Side-chain replacements in a minibinder for diadenosine tetraphosphate hydrolase

Target, bacterial diadenosine tetraphosphate hydrolase: MAETIFSKIIRGEIPCHKVYEDEHVLAFLDVNPVSVGHTLVIPKEPAPTLDQLSDDAAAALGRALPRICRAVKTTIGVSAYNVLQNNEPLAHQAVFHVHFHIIPKADAESGLGVGWPSRPVGDDAPELAEKMRKALA

Starting binder: GTEEQIEILYELLQDVLEDGAPEFFFDQFSYILSMVAFLMGSEEIEEEVEEAKGEFRRVMARRDEMSPEELREEMERVVDRFIDRVRRALRR

Co-folded model of the target and the binder:
């Protein structure tokens, strides 16, 4: 697994504004924030994408994320925020180490400006859903 | 120290230029530059980061006019100019 800037931050070789740390998880402020309080939450395990992360590391993230989100809401004074995790360069993953963004949205002009483009559901949706269930079995 | 940390970040920038697809470079490049500004704690370096990002965007806007090797060389010049300015700031 290639070494990343997050590997160096975890080892303390590059400093960060740390928010939270336990045996499996590190969280720190993004140095290039979308909005005030933009926080990165990462597993210490160096998986490049979410589908490659171990169950134990994923569980540790799942336990930590709500706590950190509550701290962000209280500290920044927002009720709205996005949690975003990107996988692969096409989806705008900049660092190939799993990281979750917590991005406060204080108003319409701040935070993550995303549209929600959509399309009609296709007639093959029932078949697609079944195929996905079988892939998970 | 700060000087050693800046050299680590410079090496990461070089790795991005050698291994990355040009159309996806910007996000990695931008993050590492922002980390340099963080380490330096300097409004001057924050301004240099924004200038380097602008130079990068201008080079990418012209990518169809260049071979892949010419594009890499232009990107390398942007990185080298930025790092030279950071190194000079460290000596002050």
């Amino acid at each position: 697994m290639a070494e990343t800037i997050f590997s160096k931050i975890i080892r303390g070789e590059i400093p960060c504004h740390k928010v939270y740390e336990d045996e499996h998880v590190l969280a720190f402020l993004d140095v290039n924030p979308v909005s005030v309080g933009h926080t990165l939450v990462i597993p210490k395990e160096p998986a490049p994408t979410l589908d490659q992360l171990s169950d134990d590391a994923a569980a540790a993230l799942g336990r930590a994320l709500p706590r950190i989100c509550r701290a962000v809401k209280t500290t920044i004074g927002v009720s709205a925020y996005n949690v975003l995790q990107n996988n692969e360069p096409l989806a705008h993953q900049a660092v190939f180490h799993v990281h979750f963004h917590i991005i406060p949205k204080a108003d319409a002009e701040s935070g993550l400006g995303v549209g929600w483009p959509s399309r009609p559901v296709g007639d093959d949706a029932p078949e697609l859903a079944e195929k996905m269930r079988k892939a998970l079995a | 120290g700060t000087e050693e940390q800046i050299e680590i970040l410079y090496e990461l920038l070089q790795d991005v230029l050698e291994d990355g697809a040009p159309e996806f470079f910007f996000d990695q490049f931008s993050y590492i530059l922002s980390m340099v500004a963080f380490l330096m704690g300097s409004e001057e370096i924050e301004e240099e980061v924004e200038e380097a990002k602008g130079e990068f965007r201008r080079v990418m806007a012209r990518r169809d006019e260049m071979s892949p090797e010419e594009l890499r060389e232009e990107m390398e010049r942007v990185v080298d100019r930025f790092i030279d300015r950071v190194r000079r700031a460290l000596r002050r």

All structures and binding effects below are model predictions, and none should be taken as an experimental finding.

If Gln28Pro is made in the starting binder, binding is predicted to be far worse. Gln28, early in the binder's second helix, rests against target Ala94. Proline lacks a backbone NH and can disturb a helix, but the model cannot place this candidate reliably, so the cause stays open.

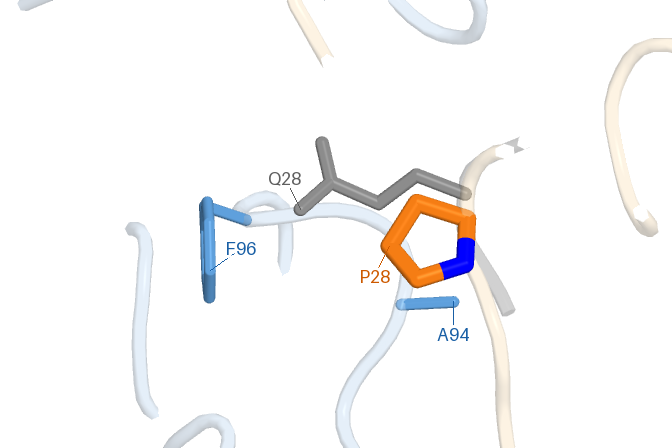
Gln28Pro overlaid on the parent's pose near target Ala94 and Phe96, with the old side chain gray, the new one orange and target residues blue. Dashes in these pictures mark polar contacts in a single prediction; the discussion ignores those that don't recur across predictions.

Introducing Tyr31Arg lowers the predicted affinity. The tyrosine, in the second helix, lies against target Ile5, Phe6 and Val31. Arginine gives these up for a salt bridge to target Asp30, and binder Ser30 gains a backbone hydrogen bond to target Asn32. The polar gains apparently do not repay the lost hydrophobic contact.

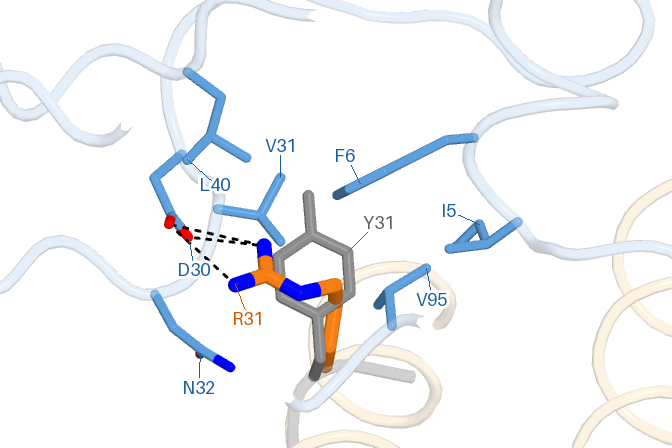
Tyr31Arg with target Ile5, Phe6, Asp30 and Val31.

The predicted outcome for Phe56Leu, compared with the parent sequence, is a gain. Neither side chain at this third-helix position keeps contact with the target. Binder Lys53 gains a hydrogen bond to target Asn32, while binder Leu9 and Asp27 lose contact with target Ile14 and Ala94, respectively. The effect is probably indirect, perhaps through how the helices settle together. This candidate becomes the parent sequence.

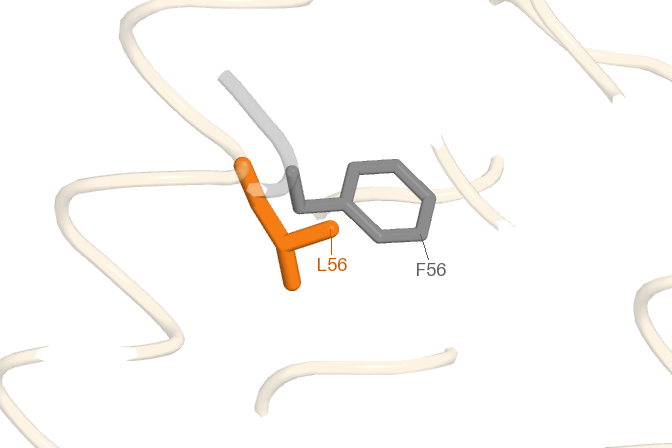
Phe56Leu, with no target residue near enough to draw.

Flag on Tyr31His + Ser34Ile: possible large loss of predicted affinity. In the parent, Tyr31 meets target Ile5, Phe6, Val31 and Leu40, and Ser34, a turn further along, touches target Val31 and hydrogen-bonds to Asn32. Histidine offers less hydrophobic surface and isoleucine has no hydroxyl. Either could matter, and no dependable complex emerges to tell them apart.

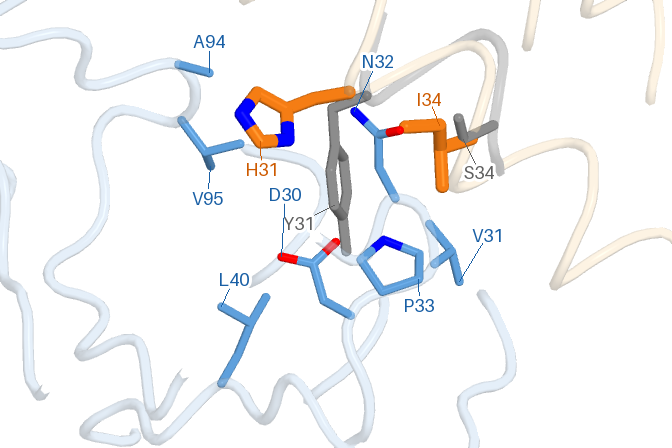
Tyr31His + Ser34Ile overlaid on the parent's pose near target Asp30, Val31 and Asn32.

Given Phe38Trp, the model expects diminished binding. Phe38, late in the second helix, sits against target Pro15, Cys16, His17 and Val31. Tryptophan keeps these neighbors and adds a hydrogen bond to His17, but binder Asp27 loses its hydrogen bond to target His92. The larger ring may shift the helix at a cost to its other end.

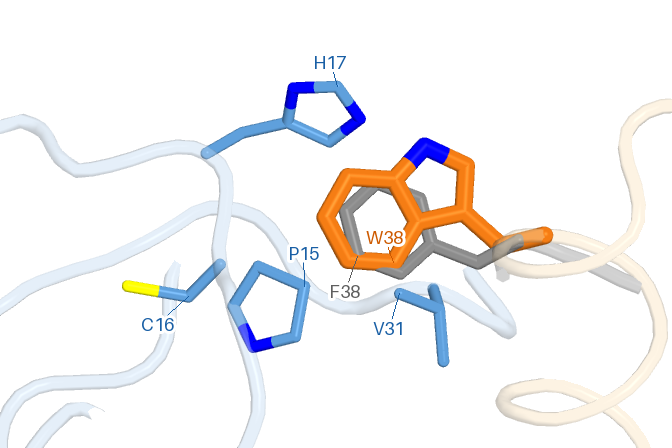
Phe38Trp with target Pro15, Cys16, His17 and Val31.

If Phe24Arg + Phe38Arg is made, the binder is predicted to bind far worse. Phe24, in the loop before the second helix, covers target Pro89 and Leu90. The pair puts flexible, charged side chains at two largely nonpolar patches, a plausible reason why the binding mode becomes uncertain.

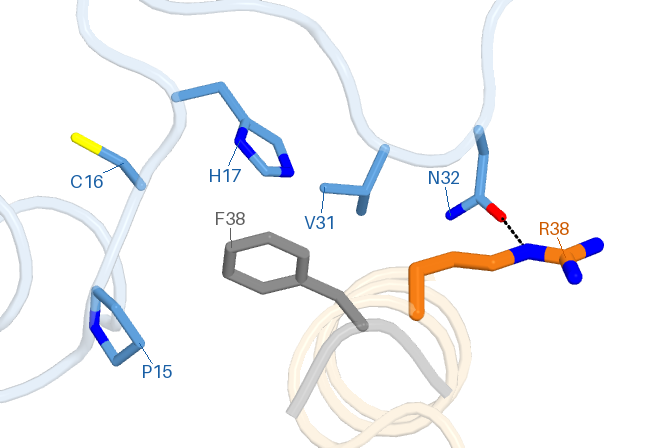
Phe38Arg near target Pro15, Cys16, His17 and Val31.

Introducing Gln28Ala + Phe38Leu sharply lowers the predicted affinity. Alanine loses the glutamine's contacts with target Ala94 and Phe96, and leucine retains only His17 from the phenylalanine's patch. The bond from binder Asp27 to target His92 also goes. Both side chains shrink, so the loss may come from either end of the helix.

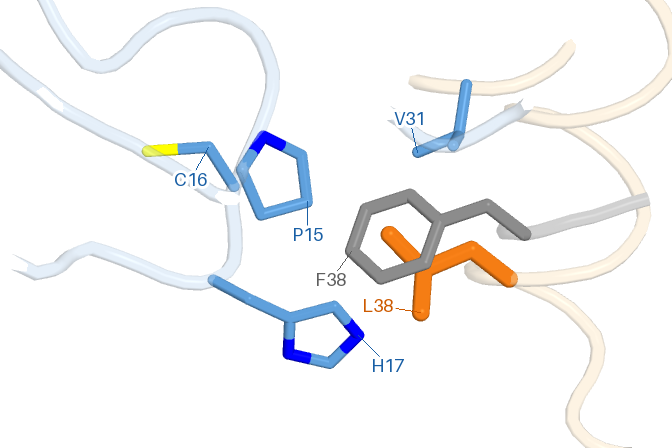
Phe38Leu with target Pro15, Cys16, His17 and Val31.

For Gln28Pro, now made in the parent that carries Leu56, the predicted outcome is a gain. Proline keeps target Ala94 and gives up Phe96. Binder Asp27 regains contact with Ala94, and binder Ser30 hydrogen-bonds to target Asn32. Proline is often tolerated near the start of a helix and may steady it here. Only Phe56Leu separates this candidate from the first, so the effect evidently depends on the background. Pro28 is carried forward.

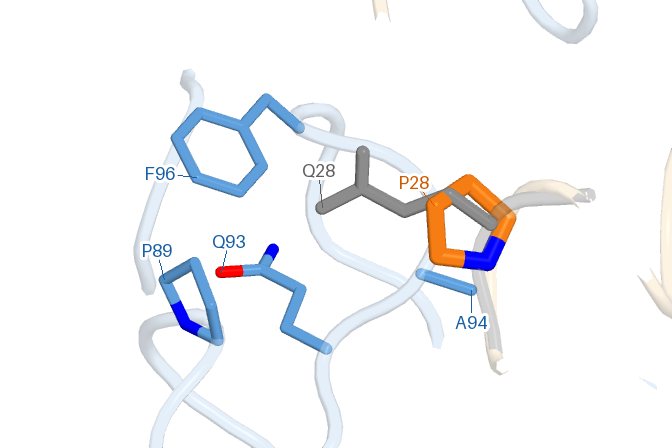
Gln28Pro with target Pro89, Gln93, Ala94 and Phe96.

Flag on Asp27Phe + Tyr31Arg: possible large drop in predicted affinity. Asp27 touches target His92 and Ala94 and hydrogen-bonds to the histidine, which a phenylalanine side chain cannot do. Arginine at 31 was already unfavorable alone. The model finds no convincing placement, and the share owed to each replacement is unknown.

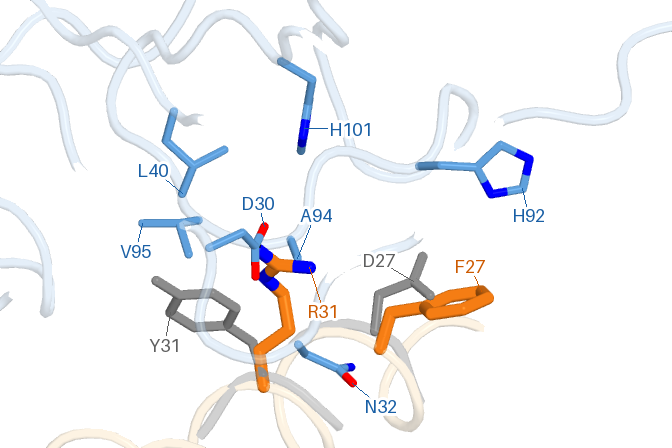
Asp27Phe + Tyr31Arg near target Asp30, Asn32, His92 and Ala94.

Given Phe24Leu + Met35Trp, the model expects essentially unaltered binding. Met35, midway along the second helix, touches target Ile5, Ile14 and Val31, and tryptophan extends this to Ile9, Cys16 and Phe28. Binder Tyr31 trades target Ile5 and Val31 for a hydrogen bond to Asp30. Leucine at 24 keeps target Pro89 but loses Leu90, so a gain and a loss may be cancelling. The parent sequence stays.

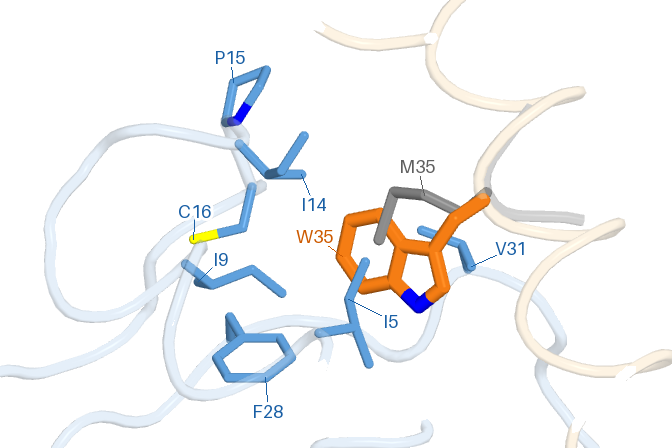
Met35Trp with target Ile5, Ile9, Ile14, Cys16, Phe28 and Val31.

If Phe24Met + Phe38Trp is made, binding is expected to be far worse. Methionine also reaches target Pro89 without Leu90. Tryptophan again hydrogen-bonds to target His17, while binder Ser30 and Ser34 lose their bonds to target Asn32. As before, the extra bond at 38 comes with losses elsewhere along the helix.

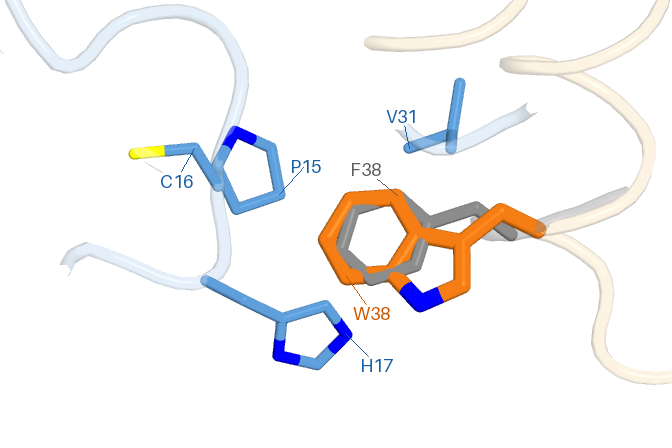
Phe38Trp with target Pro15, Cys16, His17 and Val31.

Introducing Asp19Glu + Met35Trp raises the predicted affinity. Position 19, in the first helix, has no lasting target contact with either acid. Tryptophan adds target Ile9 and Phe28 to the methionine's neighbors, and binder Tyr31 again bonds to target Asp30, this time with binder Phe24 intact. Fuller coverage of this hydrophobic patch is the likely explanation, though the glutamate's part is not isolated. Both replacements enter the parent sequence.

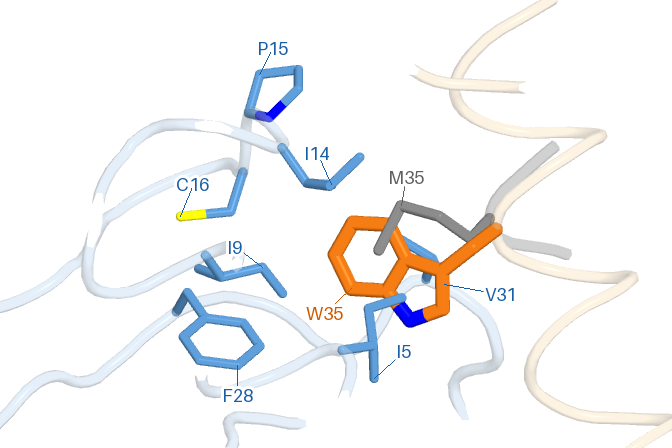
Met35Trp with target Ile5, Ile9, Ile14, Phe28 and Val31.

The predicted outcome for Arg63Ala, against the new parent, is a wash. Neither residue engages the target from this third-helix position, which fits the lack of effect. Arg63 is retained.

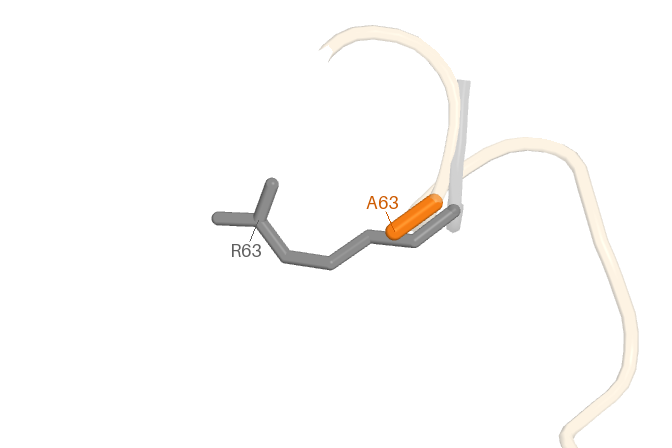
Arg63Ala, with no target residue in drawing range.

Flag on Pro28Phe: possible affinity loss in the model. Proline sits against target Ala94, which the phenylalanine only grazes. Binder Phe24 loses target Leu90, and binder Asp27 loses its close contact with target His92. The bulky ring seems to unsettle its neighbors without finding a surface of its own.

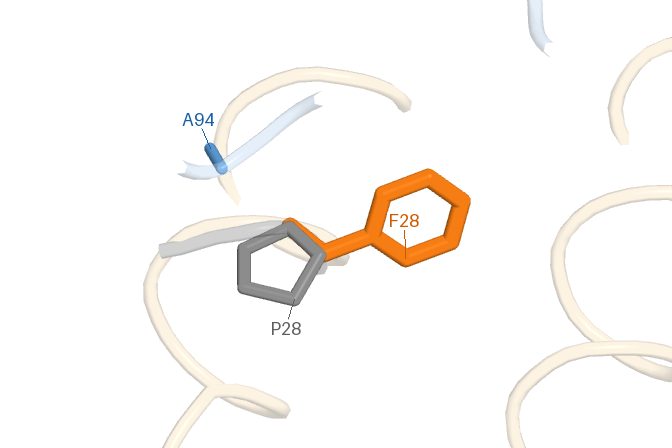
Pro28Phe beside target Ala94.

Given Phe24His + Leu39Gln, the model expects greatly diminished binding. Histidine holds target Pro89 but not Leu90. Glutamine, late in the second helix, still touches target Pro15 as leucine did, but binder Phe38 loses that proline. Both replacements put polar groups against nonpolar surface, which probably suits it poorly.

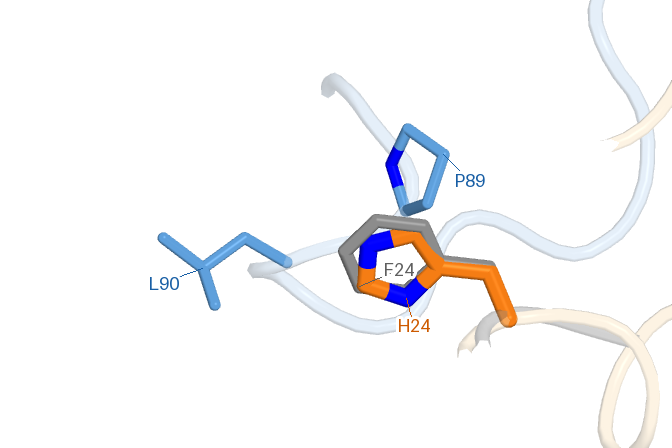
Phe24His with target Pro89 and Leu90.

If Tyr10Phe + Ile32Leu is made, the binder is predicted to bind better. Position 10, in the first helix, stays off the target. In the second helix, leucine reaches target Ile5 where isoleucine did not, and binder Leu39 picks up target Ile14. Moving the side-chain branch outward may improve the fit, though an indirect contribution from Phe10 cannot be excluded. Both are carried forward.

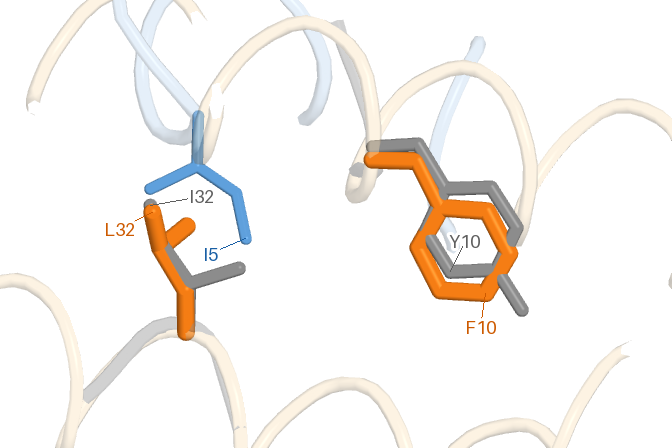
Tyr10Phe + Ile32Leu with target Ile5.

Introducing Glu19Leu + Phe38Val lowers the predicted affinity. Leucine makes a new contact with target Met1, but valine keeps only target Val31, leaving Pro15, Cys16 and His17. Binder Trp35 also exchanges target Phe28 for Pro15. Valine is probably too short for this patch, in line with the earlier leucine at 38.

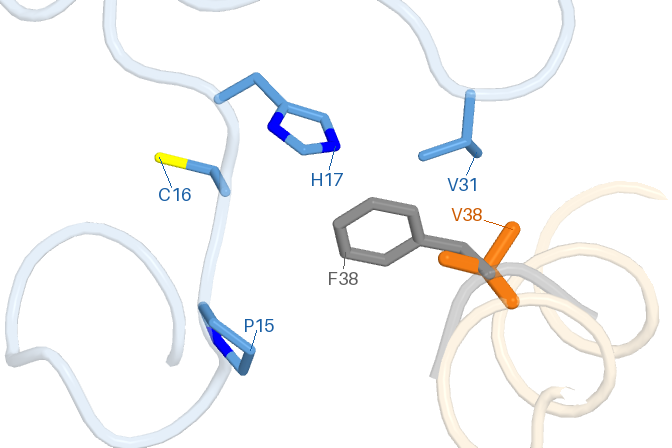
Phe38Val with target Pro15, Cys16, His17 and Val31.

For Phe24Tyr, the predicted outcome relative to the parent sequence is about even. Tyrosine preserves contact with both target Pro89 and Leu90, and its hydroxyl finds no new partner. The six-membered ring appears to be what spans the patch. Phe24 stays.

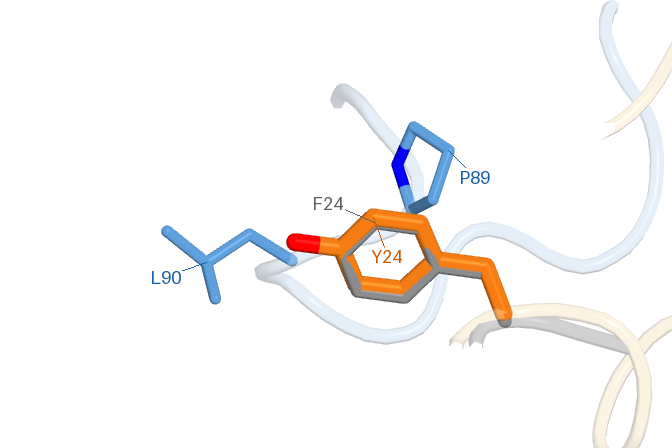
Phe24Tyr with target Pro89 and Leu90.

Flag on Leu12Thr + Trp35Val: possible large loss of computed affinity. Threonine gives up the first-helix leucine's contacts with target Thr4 and Ile5. Valine only brushes target Ile14 and Val31, abandoning Ile5, Ile9 and Phe28, and binder Tyr31 loses its bond to target Asp30. New hydrogen bonds from binder Gln5 and Ser30 apparently cannot offset the uncovered hydrophobic surface.

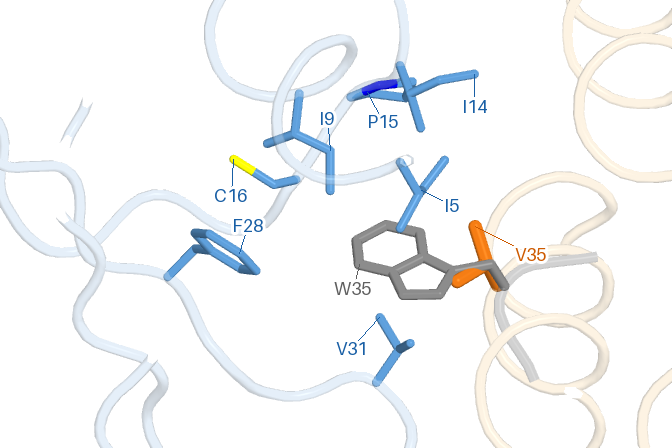
Trp35Val with target Ile5, Ile9, Ile14, Phe28 and Val31.

The best design carries Tyr10Phe + Asp19Glu + Gln28Pro + Ile32Leu + Met35Trp + Phe56Leu. It is predicted to bind far better than the starting binder, with a confidently modelled interface.

Final binder: GTEEQIEILFELLQDVLEEGAPEFFFDPFSYLLSWVAFLMGSEEIEEEVEEAKGELRRVMARRDEMSPEELREEMERVVDRFIDRVRRALRR

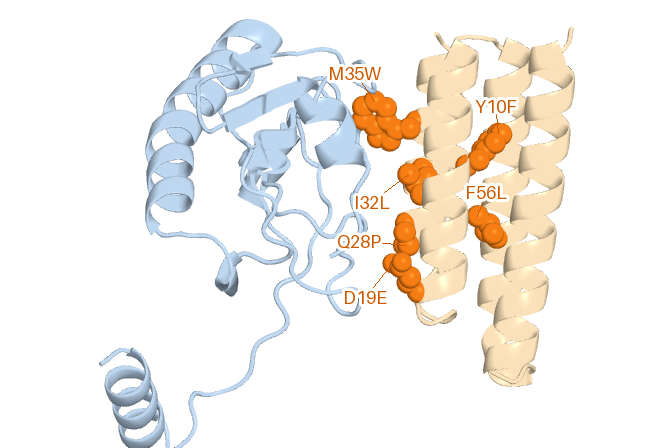
The final complex, with the target pale blue, the binder pale orange and the changed side chains as orange spheres.

The predictions favor broad hydrophobic coverage of target Ile5, Ile9, Ile14, Phe28 and Val31, supplied by binder Trp35 with leucines at 9, 12, 32 and 39 around it. At binder position 38 they favor phenylalanine over target Pro15, Cys16, His17 and Val31, and at 24 phenylalanine or tyrosine across target Pro89 and Leu90. Binder Tyr31 combines ring contact with target Phe6 and Val95 with a hydrogen bond to Asp30, and binder Asp27 supplies a hydrogen bond to target His92. Compact proline suits binder position 28 beside target Ala94, though it did so only with Leu56 present.

The predictions argue against arginine at 31, a bulky ring at 28 and tryptophan at 38. Candidates that shrink the side chains at 35 or 38, or put strongly polar groups on the nonpolar patches, also fare poorly, although those replacements came in pairs. In these models, an added hydrogen bond or salt bridge is no reliable substitute for a well-fitted hydrophobic side chain.